The target is a type-4 uracil-DNA glycosylase from Methanocella, a member of an enzyme family that removes uracil from DNA. The site combines loops and helices, with arginines set among prolines and aromatic side chains.

Target sequence: MDPDLERMVELLNEIDDILCCPRCDLALSRTKVVVGSGPLDARIVLIGEAPGRNEDEKGEPFVGAAGRNLDALLEKSGIQRRDVYITNVVKCRPPGNRPPRACEIEACHPYLQRQLEAISPKIIVLMGRTAAEAMLERKVNLGKEHGTVIEKGGIKYMITYHPAAMIYNQWLGDTIAGDFKKVSALLLEG

The binder is a 120-residue nanobody that starts as: QVKLQQSGGGLVQPGGSLRLSCAASESNLIILSAGWYRQAPGNQRELVATIDILDDTEYADSVKGRFTISRDNAKNTVYLQMNNLEPGDTAVYYCNLWLPIGIDDIEEYWGQGTQVTVSS

Backbone model:
Amino acid sequence: MDPDLERMVELLNEIDDILCCPRCDLALSRTKVVVGSGPLDARIVLIGEAPGRNEDEKGEPFVGAAGRNLDALLEKSGIQRRDVYITNVVKCRPPGNRPPRACEIEACHPYLQRQLEAISPKIIVLMGRTAAEAMLERKVNLGKEHGTVIEKGGIKYMITYHPAAMIYNQWLGDTIAGDFKKVSALLLEG
Amino acid sequence: QVKLQQSGGGLVQPGGSLRLSCAASESNLIILSAGWYRQAPGNQRELVATIDILDDTEYADSVKGRFTISRDNAKNTVYLQMNNLEPGDTAVYYCNLWLPIGIDDIEEYWGQGTQVTVSS
């Protein structure tokens, strides 16, 4: 097991046995818990929605179709995937790759809070409406708010679309790439 | 407004077959994820089958090899073909669709339920 992952698992086990977590009904259908990946001293954290089929099988975030879209976006913006921490608002795959329900997000939320406390990033990228609403605790209009930066508690939050949305909206690629280039610019300012 | 209309169901003898349908009221929508659930009296609702945007399917162990989920994108319709039915399959069946109503704005919809009764 990756040392950073092993350390994060230890921290999350203070809440509940994360790798065998029973906190919501997603435990009944998942294969593996997908905690996250990346260095615990990352300056950037990317937060998505939920694991898909490939992520569930491998126990790693963003390794399927949406993951390949994310890789391309990071490459175009000059961000190395190995330097960022990647996770989701829920750590278990919803059956049929459906979005997570509100009760599932709420049950899983303590893990996300602990991850962010442990990493203490400078920049958090909220990928999609689910992640944005979970973190900002309000409704979000992505059409109006993507690419905006919200500063809260010394952390910069960037709102963008989820890379999975490119599967059914091919034209979004340039839009999301533009948002990630703003993330690169913010990182250089610090 | 999007509404789901279920059809099919009814009374059937053990070993028989039924096909359930679930149609969305609007065309030109993408079904990102669909599922069939069932609920027998006194039980909690259980997941039976799912199909995602890539046509990957999953089934509860109790129905594998007997039930098939499929879809017809042109009709915005999801089907559950149920073969070799058993008394234990008696339940109200619900379809569940996740549909984009905007860019990265996905909403959950449930059908009204369809009774399936398997008796000798």

Numbering is sequential along each chain and follows no antibody scheme. Every structure here is computed, and every gain, loss or tie in binding is an estimate rather than a measurement.

At the start, the binder's CDR2 and nearby residues meet the target loop around P95 and G96, while CDR3 reaches from target R101 to R129 and the patch around Y161 and W171. Each mutant is compared with the parent, the best design so far.

Predicted binding, given T50S and I53P in CDR2 and E108D in CDR3, drops sharply. In the parent, T50 rests on target P95 and G96, I53 lies against target Y168, and E108 forms a salt bridge with target R101. The mutant cannot be placed reliably. Proline may distort CDR2, or aspartate may fall short of the arginine, but the effects cannot be separated.

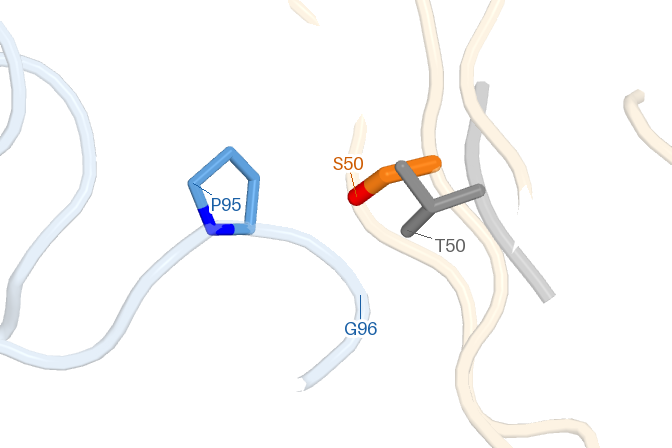
Binder T50S beside target P95 and G96, with the old side chain gray, the new one orange and target residues blue. Throughout, dashed lines are the polar contacts of just the one model drawn; the text counts only contacts that most of the models share.

The CDR3 change I103F weakens predicted binding. Isoleucine nestles against target Y161, W171 and L172. Phenylalanine keeps only Y161 of these and adds a hydrogen bond from its backbone to target N169. A flat ring apparently fits this hydrophobic patch less well than a branched chain, and I103 stays.

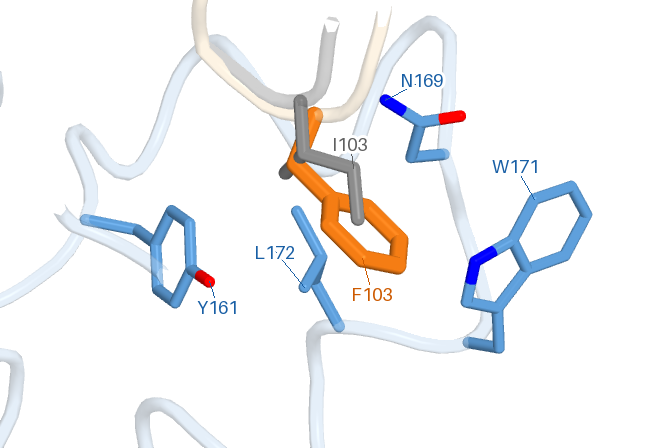
Binder I103F with target Y161, N169, W171 and L172.

Together, I53S, W98Q and D105Y seem to hurt badly in the model. They replace the binder side chains that touch target Y168, cover target R98, P99 and R101, and pair with target R129, respectively. No dependable complex emerges. Losing the broad tryptophan ring is a plausible cost, though this mutant does not isolate it.

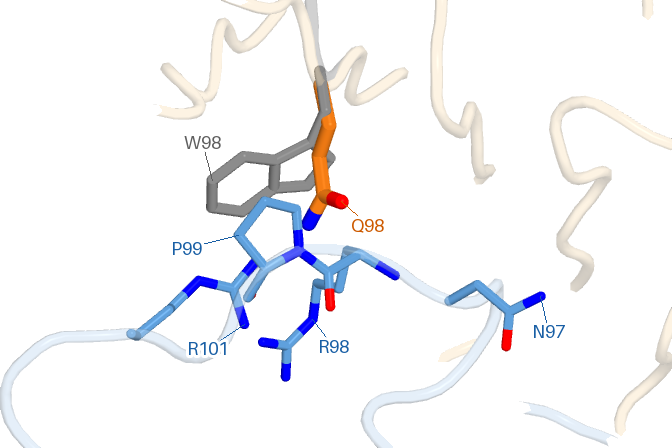
Binder W98Q, laid onto the parent's pose, with target N97, R98, P99 and R101.

What D52S, D104S and I106Q do to predicted binding is leave it about as is. Binder S52 touches target N97 without the former hydrogen bond. Binder S104 keeps target Y161, loses L142 and the H162 backbone, and bonds through its own backbone to target Y168. Binder Q106 stays on target P99 but loses the backbone bond to R129. New contacts, from the binder's I103 backbone to target N169 and from binder D105 to target R129, may compensate. The parent is retained.

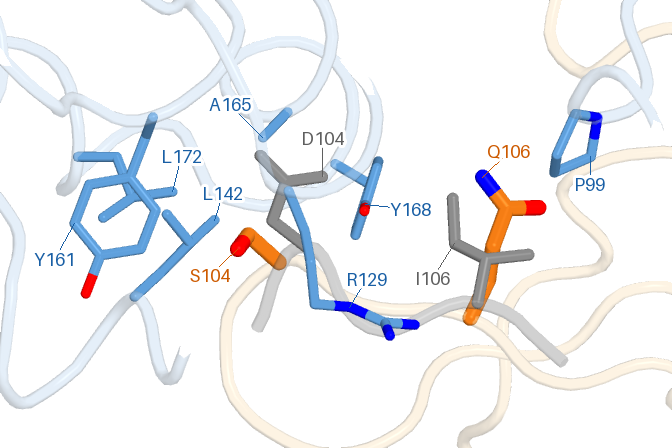
Binder D104S and I106Q amid target P99, R129, L142, Y161 and Y168.

Per the model, combining I30V, S33T and I103L probably lowers affinity a great deal. In the parent's CDR1, I30 touches target Y168, while S33 lies against target R98 and hydrogen-bonds to the G96 backbone. Binder I103 sits on the hydrophobic patch. All the swaps are conservative, yet the binding mode becomes uncertain, suggesting that exact shape matters at one or more of these positions.

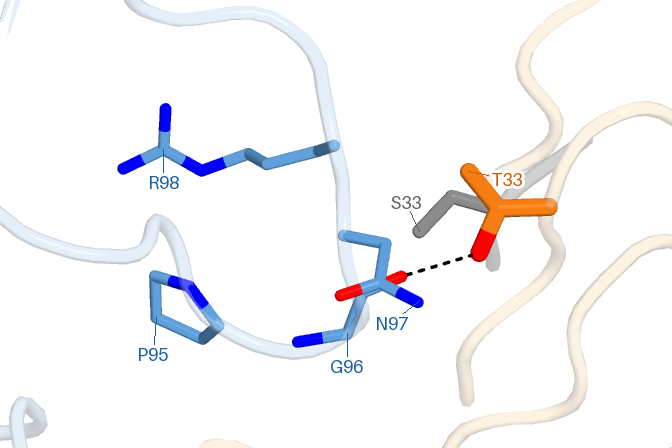
Binder S33T beside target P95, G96, N97 and R98.

In the D105T and I106E mutant, predicted recognition of the target is far poorer. Binder D105 gives up the charge that pairs with target R129, and a carboxylate replaces the isoleucine on target P99. Charge against a proline ring may be costly, but there is no trustworthy pose in which to check this.

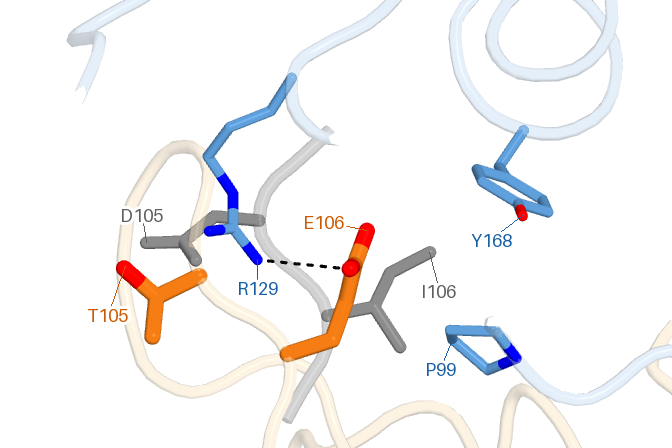
Binder I106E and D105T with target P99, R129 and Y168.

Computed binding, given S33G, D52N and D56N, falls steeply. Glycine removes the hydroxyl at binder position 33, which faces target G96. The asparagines neutralize binder D52, hydrogen-bonded to target N97, and binder D56, paired with target R53. Disturbing these polar contacts together may explain why the model finds no settled arrangement.

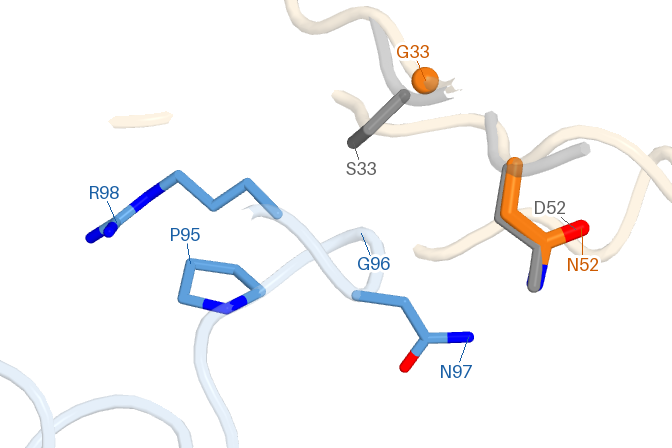
Binder S33G and D52N, laid onto the parent's pose, with target P95, G96, N97 and R98.

The CDR2 change T50A leaves predicted binding essentially as is. Alanine still touches target P95 but no longer reaches G96, which binder D52 now contacts. The threonine hydroxyl therefore appears dispensable. With no clear gain, the parent keeps T50.

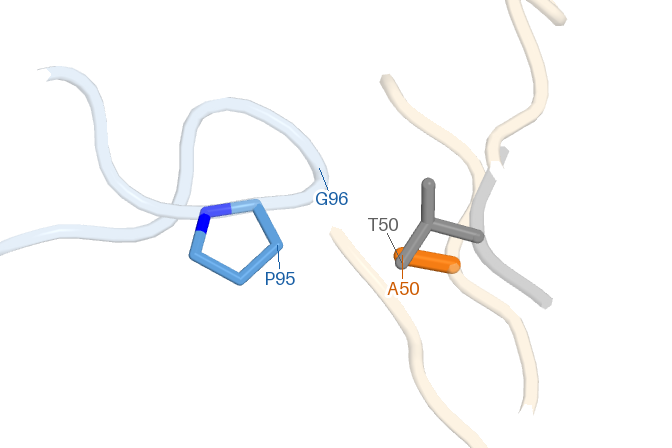
Binder T50A beside target P95 and G96.

The L32F change in CDR1 seems to do next to nothing in the model. Phenylalanine preserves leucine's contact with target Y168 and extends to target P99. Aromatic rings often sit well against proline, but this added contact brings no evident benefit, and the change is not kept.

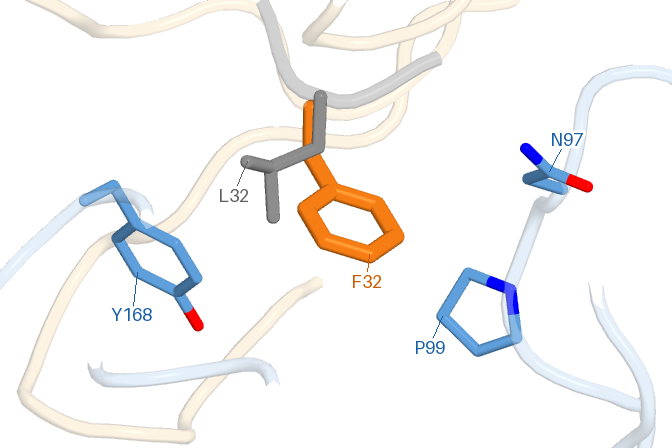
Binder L32F with target N97, P99 and Y168.

What L54D in CDR2 does to predicted binding is strengthen it. Neither leucine nor aspartate holds a consistent contact with the target, so local contacts do not explain the gain. Elsewhere, binder Y37 acquires a hydrogen bond to target R101. An extra negative charge may suit this arginine-rich site from a distance, or the binder may settle a little differently. This mutant becomes the parent.

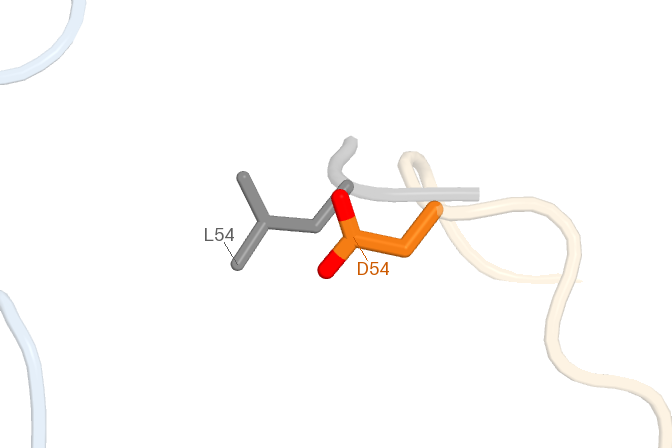
Binder L54D, with no target residue near enough to draw.

Per the model, the combination of T50I, W98V and I103Y probably lowers affinity severely. It adds bulk against target P95 and G96, removes the ring spanning target R98, P99 and R101, and puts an aromatic side chain at the target's W171 patch. Any of these could spoil the fit, and the new contacts cannot be read with confidence.

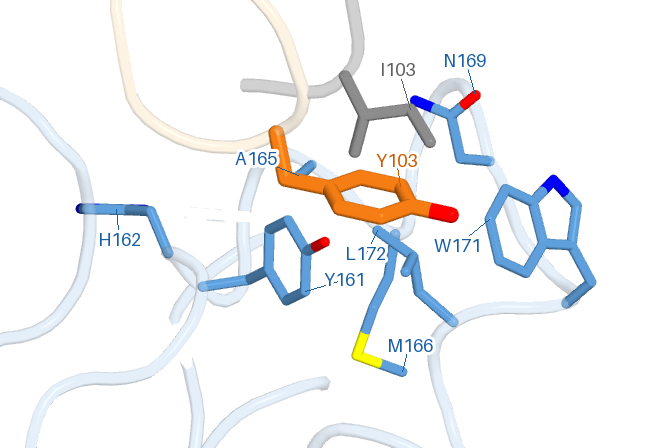
Binder I103Y, laid onto the parent's pose, with target Y161, H162, N169, W171 and L172.

In the D52I mutant, modelled recognition is far poorer. The parent's aspartate touches target G96 and hydrogen-bonds to target N97, whereas isoleucine leaves the binder without a well-defined position. This single change suggests that a branched, nonpolar side chain is ill suited to this polar stretch of loop. The charge itself may not be essential, since serine is tolerated in the earlier combination.

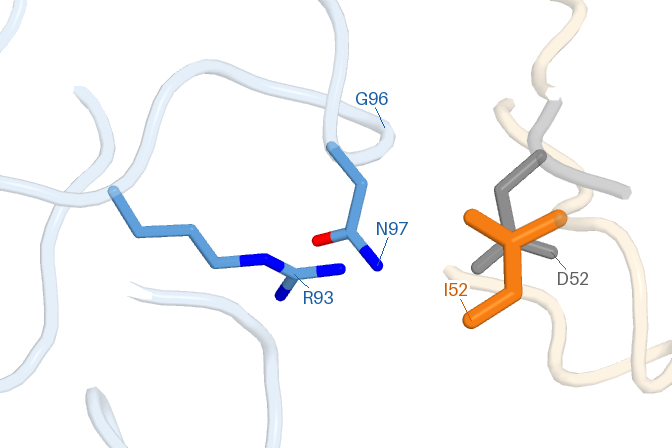
Binder D52I with target R93, G96 and N97.

Expected binding, given I53M and E108Y, drops a long way. Flexible methionine replaces the isoleucine on target Y168, and tyrosine cannot reproduce the glutamate's salt bridge with target R101. The docking is unresolved. Both mutants that alter binder E108 fare badly, but both also alter binder I53, so the blame cannot be assigned.

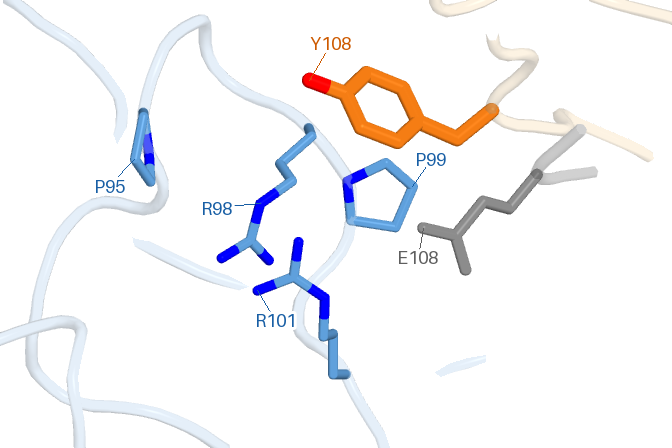
Binder E108Y with target P95, R98, P99 and R101.

The CDR2 changes T50A and D56F, with I106Y in CDR3, strengthen predicted binding. Binder A50 again keeps target P95 and releases G96. Binder F56 lies against target R53 in place of the salt bridge, while binder Y106 only grazes target P99 and loses the backbone bond to R129. Nearby, binder D52 trades its hydrogen bond to target N97 for simple contact, binder E58 gains target P95, and binder W98 loses target R101.

An aromatic face can interact favorably with arginine, which makes F56 a plausible contributor, especially as T50A alone is neutral on the earlier parent. No mutant isolates it, however. All three changes pass into the new parent.

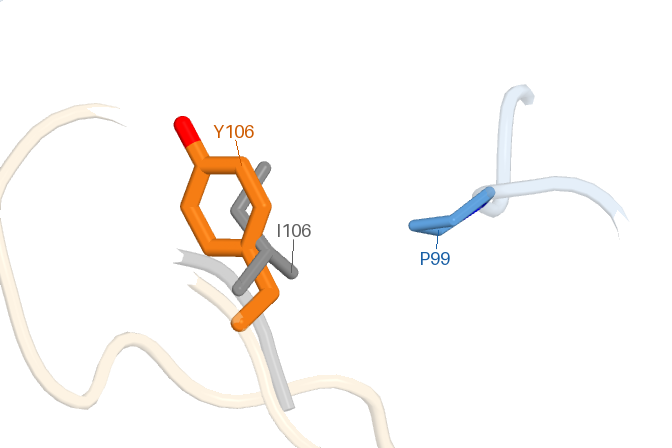
Binder I106Y beside target P99.

The D105Y change in CDR3 seems to make little difference to computed binding. Tyrosine gives up the salt bridge but still lies along target R129, reaches target L142, and hydrogen-bonds to the target backbone at V140 and L142. Its neighbor, binder D104, gains backbone hydrogen bonds with target R129, loses target Y161, H162 and A165, and approaches the like charge of target E49. These gains and costs may cancel, and the parent stands.

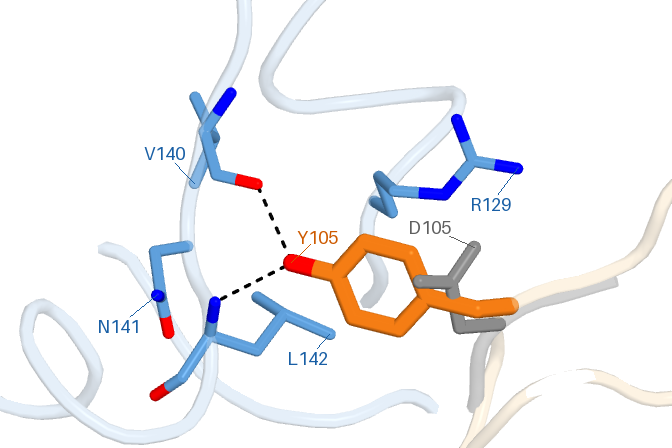
Binder D105Y with target R129, V140, N141 and L142.

What A50Q does to predicted binding is weaken it greatly. Glutamine touches target G96 as well as P95, and binder D52 leaves target N97 and forms a salt bridge with target R53. The contacts alone do not account for the loss. Since alanine and threonine are both tolerated, a longer polar side chain may crowd the loop or bury an unsatisfied amide.

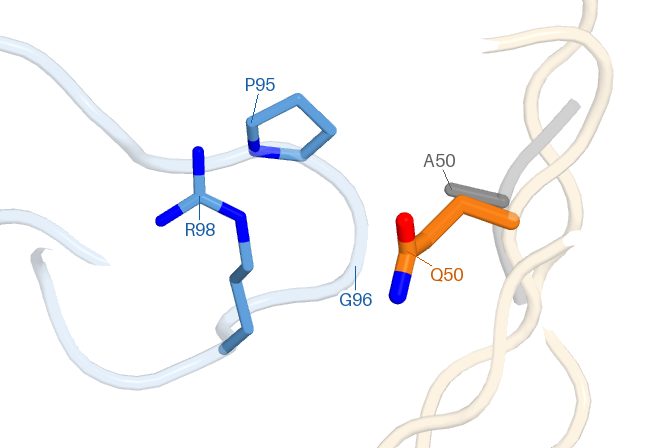
Binder A50Q with target P95, G96 and R98.

Per the model, S33E with I103Y probably lowers affinity by a wide margin. Glutamate is much longer than the serine bonded to the target's G96 backbone, and tyrosine again brings a ring to target Y161, W171 and L172. No convincing bound arrangement results. The outcome is consistent with other changes at both positions, and either could be responsible.

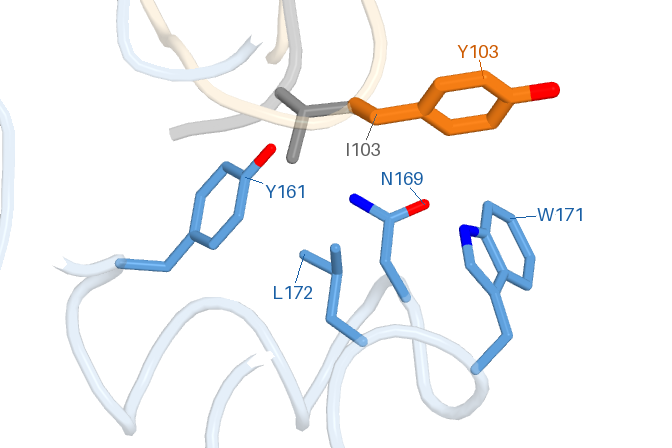
Binder I103Y with target Y161, N169, W171 and L172.

In the L32A and D105Y mutant, predicted recognition is better. Binder L32 only brushes target G96 in this parent, and alanine does the same. Binder Y105 again exchanges the salt bridge for packing on target L142 and bonds to the V140 and L142 backbone, while staying against R129. Binder W98 regains target R101, and binder I103 adds target N169. On the other side, binder Y37, D52 and D104 lose target R101, N97 and Y161, respectively, and D104 again nears target E49.

D105Y alone is neutral on the same parent, so the gain appears to need L32A, either by itself or in cooperation with the tyrosine. A smaller CDR1 side chain may give CDR3 room to settle. Both changes are kept.

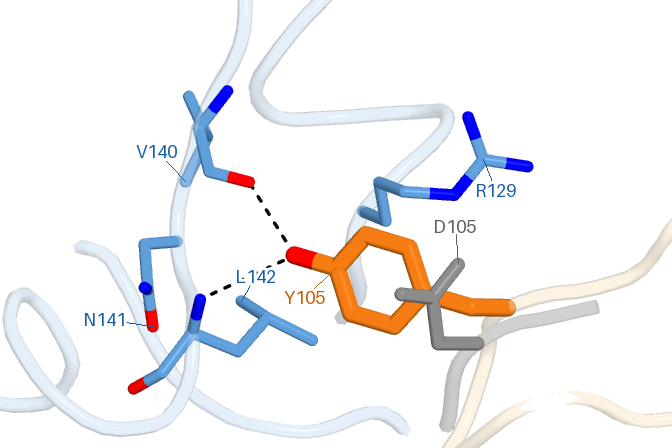
Binder D105Y beside target R129, V140, N141 and L142.

This mutant is the best design overall. It carries L32A, T50A, L54D, D56F, D105Y and I106Y, has a confidently modelled interface, and is predicted to bind far better than the start.

Final sequence: QVKLQQSGGGLVQPGGSLRLSCAASESNLIIASAGWYRQAPGNQRELVAAIDIDDFTEYADSVKGRFTISRDNAKNTVYLQMNNLEPGDTAVYYCNLWLPIGIDYYEEYWGQGTQVTVSS

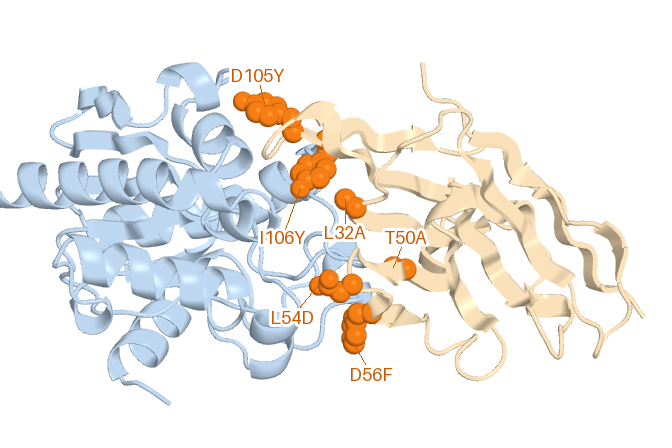
The whole final complex, with the target pale blue, the binder pale orange and side chains that differ from the start as orange spheres.

Against the target loop from R93 to R101, the predictions favor compact side chains close in: serine at binder position 33 for the G96 backbone, alanine or threonine at 50 for P95, and a small polar residue at 52. Around these, binder L47 touches target P95 and binder W98 covers target R98, P99 and R101. In the final complex, binder D52 and E58 pair with target R93, and binder E108 with target R101. The case for S33, W98 and E108 rests on their contacts and on combined changes, while L47 and E58 are untested.

At the target's Y161, W171 and L172 patch, the predictions favor isoleucine at binder position 103. Not every target arginine needs an acid: R53 and R129 accept the binder's aromatic F56 and Y105, although each improves the design only in combination. Aspartate is favored at binder position 54, and alanine at 32 alongside Y105, despite little direct contact. Binder D104 remains close to target E49, a possible repulsion that is unresolved.

The predictions argue against an aromatic ring at binder position 103, a long side chain at 50 and a bulky hydrophobic one at 52. They also caution against adding contacts for their own sake, since a side chain that touches more of this target can leave expected binding unchanged or much weaker.